Designing a minibinder against the potassium binding protein Kbp

Target sequence, Kbp: MGLFDFVKDAGESVLDFLTPGRAHADDLKKHIENVGLGNPNVQISVEGDRKVVVSGQVASQEEKEKILLALGNIKGIEQVDDQITVGGGGSGSGGSGGGTPEPQPRFVTVKSGDTLGGIARAVYGDAGQFQKIFKANQPMLKSPDRIYPGQVLRIPD

Starting binder sequence: DLNLSEEELEELAKEAAEQFMKIYEARKGEGSFDDVIDATMAEFNADFKKKYGKDILNKLYEMPHPRYNPYYAALRAAQ

The site on Kbp combines a nonpolar patch (A127, G128, F130, F134 and P144) with charged residues such as R121, D126, K135 and D145. The 79-residue binder meets it with helices 2, 3 and 4 and a loop, and every residue numbered above 100 belongs to the target. The structures and outcomes described here are all computed predictions, not measurements. Each step mutates the template, meaning the best design so far, which is replaced only when a variant ranks better.

What does N58I do in helix 3? It is predicted to be severely damaging. N58 rests against target R121 and A127 and hydrogen-bonds to the A127 backbone, whereas the variant cannot be placed reliably. An isoleucine side chain cannot make that bond, which may explain the loss.

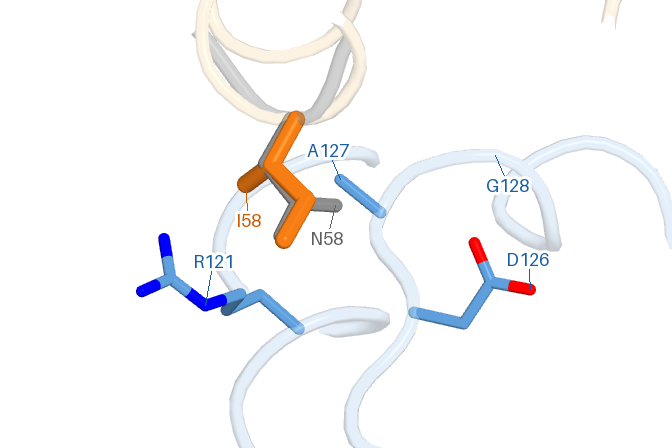
N58I, laid onto the earlier design's pose near R121 and A127, with the old side chain gray, the new one orange and target residues blue. Throughout, dashed lines are the polar contacts of just the one model drawn; only those that persist from model to model count as bonds in the text.

How does Y61I fare, in the same helix? It ranks far worse. The tyrosine lies over target A127, G128 and F130, and with isoleucine no convincing complex emerges. A flat ring probably covers this surface better than a short, branched side chain.

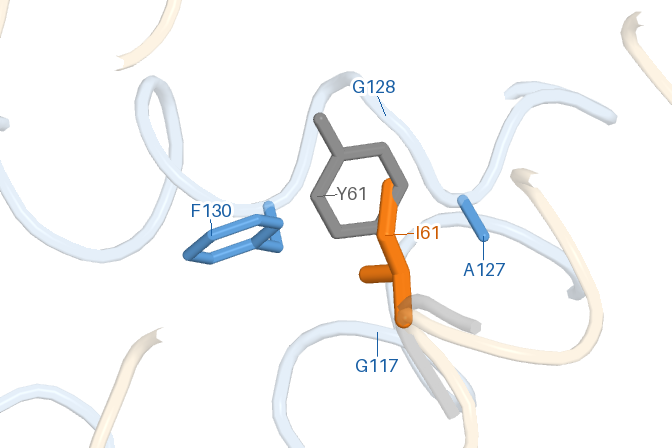
Y61I beside target A127, G128 and F130.

What comes of K49E+N58A? The pair is expected to hurt. K49, in helix 2, has no lasting contact with Kbp, while alanine removes the amide with which N58 meets target R121 and A127. The binding mode becomes uncertain. Position 58 is the likelier cause, though the charge reversal may contribute.

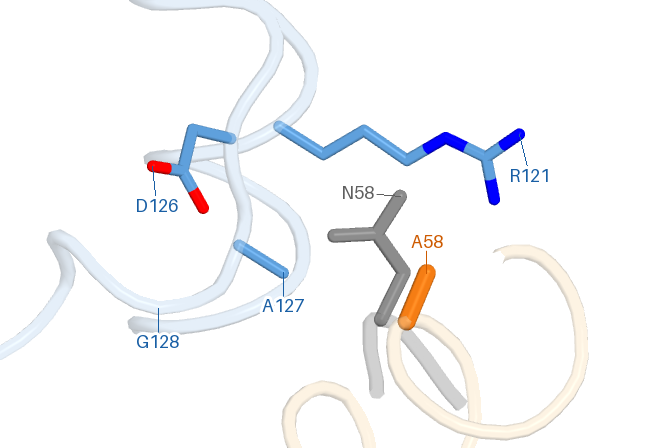
N58A near target R121, D126 and A127.

How does the complex respond to E62L+P64R? These mutations are predicted to destabilize it greatly. Leucine removes the salt bridge from helix 3 to target R121, and arginine replaces a rigid loop proline that only grazes target T115. No dependable arrangement is found, and either change could be responsible.

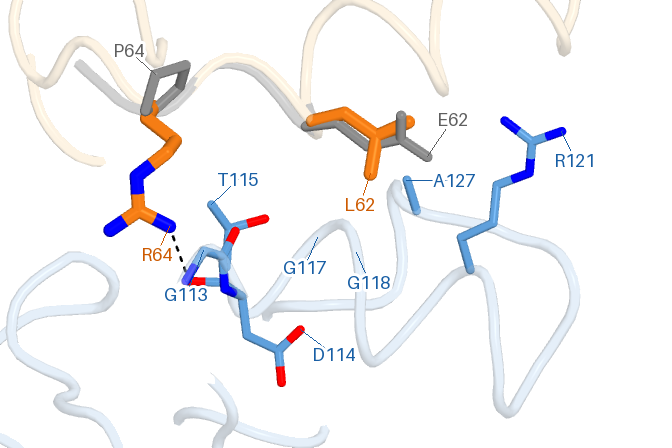
E62L+P64R with target T115, G118 and R121.

What is the effect of N58D+L75Y? It is predicted to be advantageous, and the variant becomes the template. D58 keeps the hydrogen bond to the target A127 backbone and adds a salt bridge to R121, despite lying near the like-charged D126. In helix 4, Y75 trades leucine's contact with target P144 for packing against F134 and a hydrogen bond to Q138. Both mutations add polar interactions, so the gain could come from either.

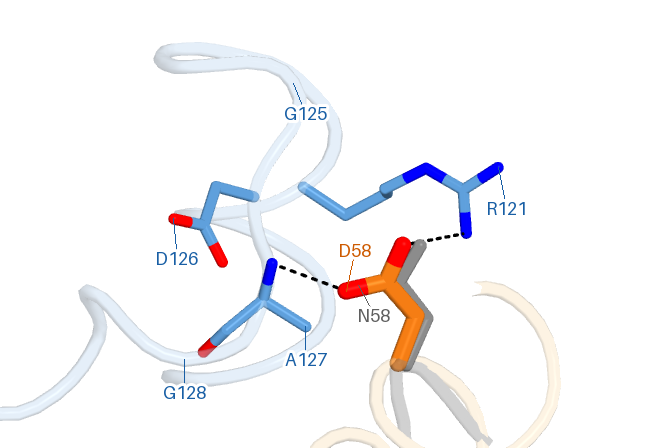
N58D among target R121, D126 and A127.

What happens with E62L alone? It ranks worse than the new template. Leucine still touches target R121 and reaches A127, but the salt bridge and a backbone hydrogen bond to T115 disappear, as does the bond from binder K54 to the target G125 backbone. Nonpolar contact seems a poor substitute for pairing with the arginine's charge.

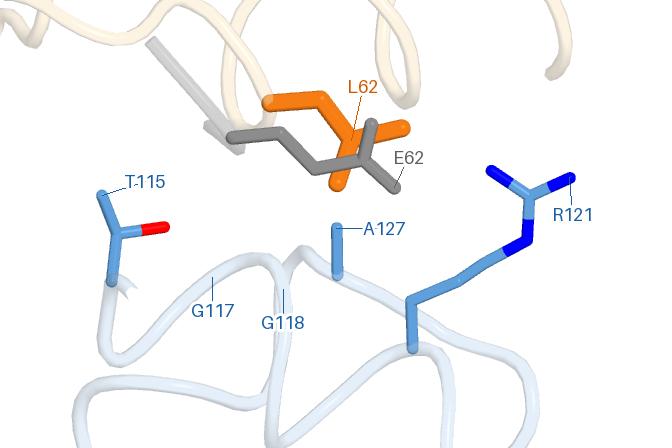
E62L next to target T115, R121 and A127.

Does D34Y, in helix 2, help or hurt? It is expected to hurt. D34 only brushes target K135, while the tyrosine hydrogen-bonds to Q138. Binder Y75, however, gives up its own bond to Q138 and engages K142 and S143 instead. The tyrosines may compete for a partner, but the contacts do not clearly explain the decline.

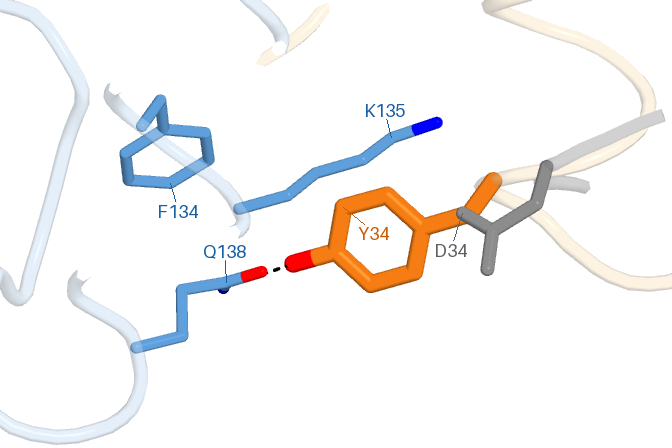
D34Y with target F134, K135 and Q138.

What about D38W, one turn along? It is predicted to weaken binding. The aspartate's salt bridge to target K135 gives way to packing against Q131, and binder Y75 loses its bond to Q138. A complementary charge appears to be worth more here than a large ring.

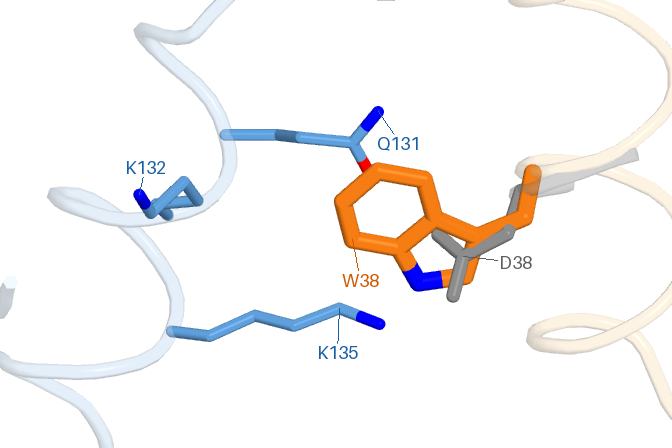
D38W near target Q131 and K135.

Where does H65G+Y71W rank? It ranks better, and both mutations join the template. In helix 4, tryptophan retains the tyrosine's contacts with target F130, Q131 and F134 and extends to P144. Loop position 65 has no steady partner before or after, while binder P66 lets go of D145 and Y75 of Q138. Wider coverage of the nonpolar patch is a plausible reason for the gain, though glycine may also ease the loop's shape.

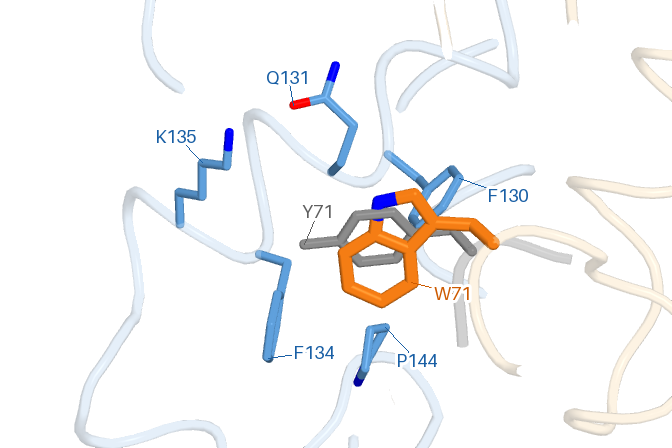
Y71W against target F130, Q131, F134 and P144.

What follows from M41T+Y61D? The combination is predicted to be highly damaging. In the template, M41 of helix 2 touches target G128, F130 and Q131, and Y61 covers A127, G128 and F130. The variant has no well-defined position on Kbp, probably because smaller polar side chains cannot replace that nonpolar packing.

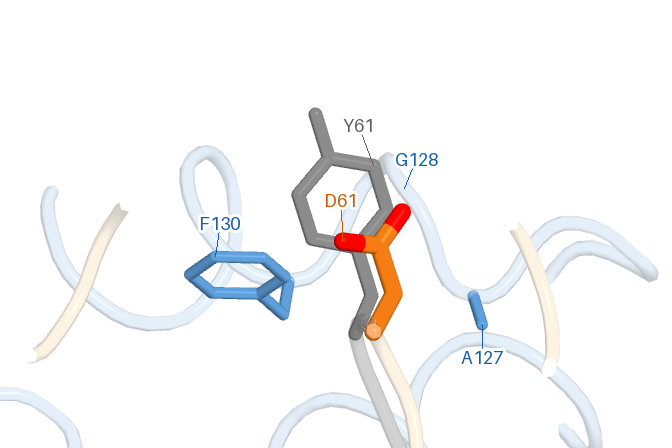
Y61D facing target A127, G128 and F130.

How does K54D+Y75Q compare? It ranks far worse. K54, in helix 3, hydrogen-bonds to the target G125 backbone, and Y75 leans on F134. After the change, the complex cannot be modelled with confidence. An acid near target D126 and the loss of an aromatic ring could each be costly.

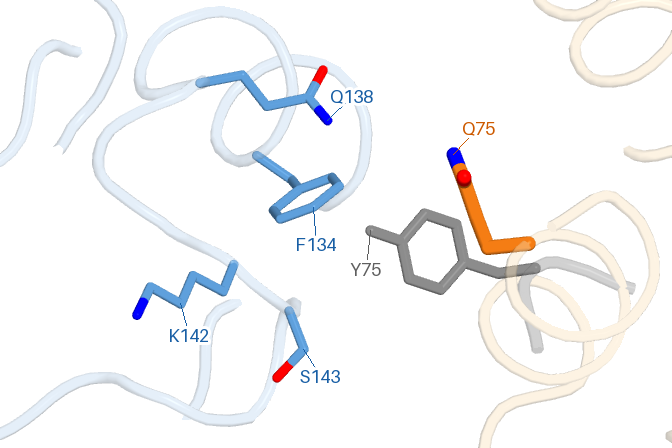
Y75Q with target F134, Q138 and K142.

What does W71L do? It is predicted to weaken binding sharply. Leucine still reaches target F130 and P144 but misses Q131 and F134, and binder M41 loses touch with G128. Being hydrophobic is apparently not enough at this position, where the breadth of an aromatic ring seems to matter.

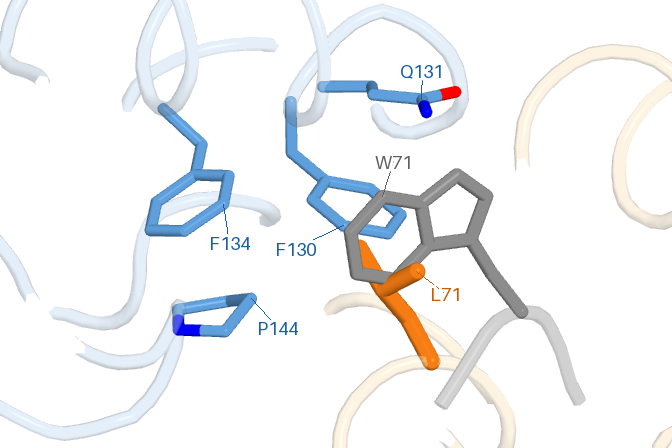
W71L beside target F130, Q131, F134 and P144.

And Y72V, at the next position? It is predicted to stabilize the complex and is carried forward. Valine touches target P144 and D145, just as tyrosine does. Elsewhere, binder R76 gains a salt bridge to D145 and K54 switches from the G125 backbone to a salt bridge with D126, while D58 loses its pairing with R121. The smaller side chain may let the surrounding charges settle more favorably.

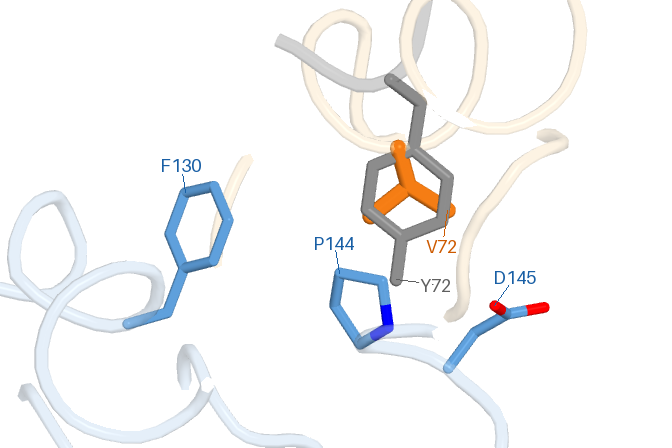
Y72V near target P144 and D145.

What is the result of P66H+Y75V? It is expected to hurt badly. Histidine makes fuller contact with target D145 than the loop proline does. Valine, though, loses the hold that Y75 has on F134, S143 and P144, along with its hydrogen bond to the K142 backbone. That lost reach is the likelier cause, although the two mutations are not separated.

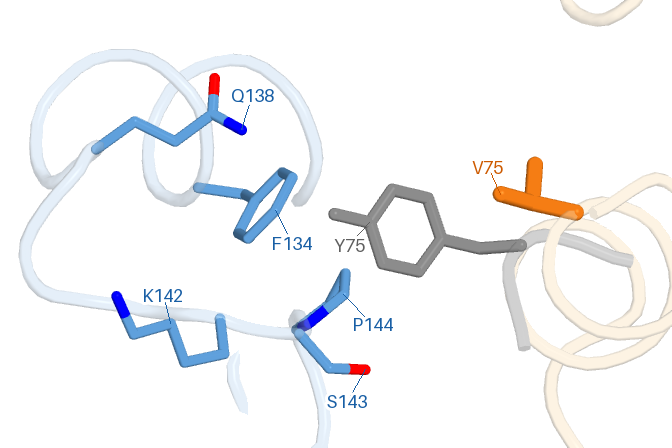
Y75V with target F134, K142, S143 and P144.

How does M41P+D58W turn out? It ranks far worse. Where D58 packs against target A127, tryptophan also meets R121 and hydrogen-bonds to D126, but binder K54 loses its salt bridge there. Proline keeps methionine's contact with Q131 while abandoning G128 and F130, and binder Y75 parts from K142 and S143. Proline may distort helix 2, and the bulky tryptophan may add to the cost.

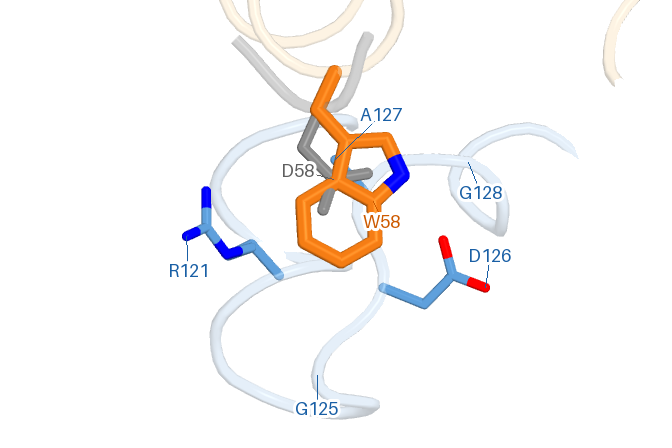
D58W among target R121, D126 and A127.

What difference does G65A make in the loop? It is predicted to be damaging. Glycine lightly touches target D145, alanine has no steady contact, and binder D58 regains its salt bridge to R121. These contacts explain little; the loop may need a backbone shape that glycine adopts more easily.

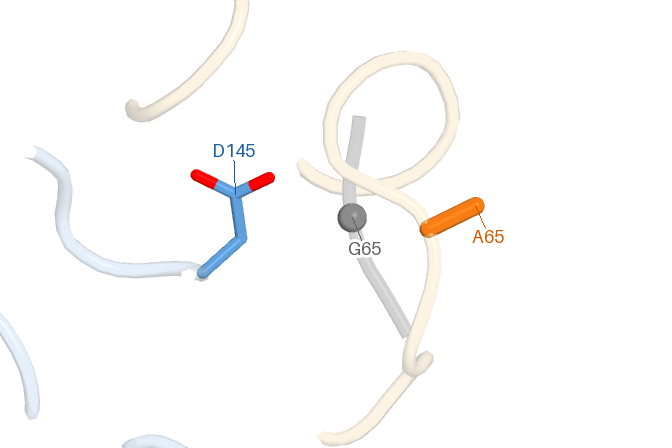
G65A near target D145.

The best design overall carries N58D+H65G+Y71W+Y72V+L75Y. It ranks far better than the start, and its interface is predicted with confidence.

Final binder sequence: DLNLSEEELEELAKEAAEQFMKIYEARKGEGSFDDVIDATMAEFNADFKKKYGKDILDKLYEMPGPRYNPWVAAYRAAQ

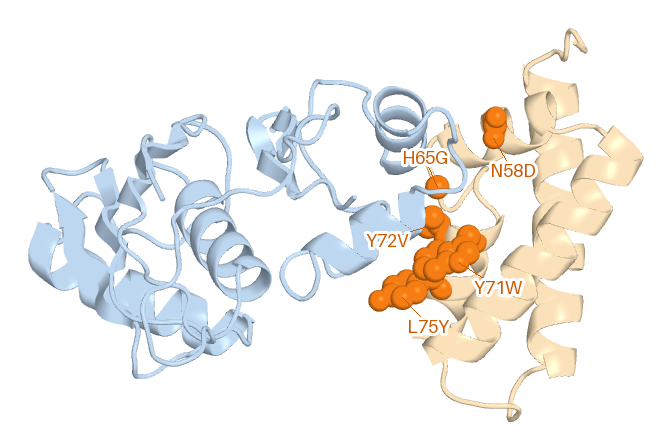
The whole final complex, with the target pale blue, the binder pale orange and the side chains that differ from the start as orange spheres.

The predictions favor a binder that covers Kbp's nonpolar patch with large side chains: M41 and Y61 around target G128 and F130, W71 spanning F130, F134 and P144, and Y75 lying against F134 while bonding to the K142 backbone. Position 72 does better with a compact valine than with tyrosine, and loop position 65 with glycine than with alanine.

Around that core, they favor complementary charges, with binder D38 facing target K135 and E62 facing R121. The final model also pairs K54 with D126 and R76 with D145, and a small polar residue, aspartate or asparagine, appears to suit position 58. The changes to avoid, on these predictions, are shrinking the aromatic residues at 61, 71 or 75, trading the acids at 38 or 62 for hydrophobic side chains, placing tyrosine at 34 and, probably, putting proline into helix 2.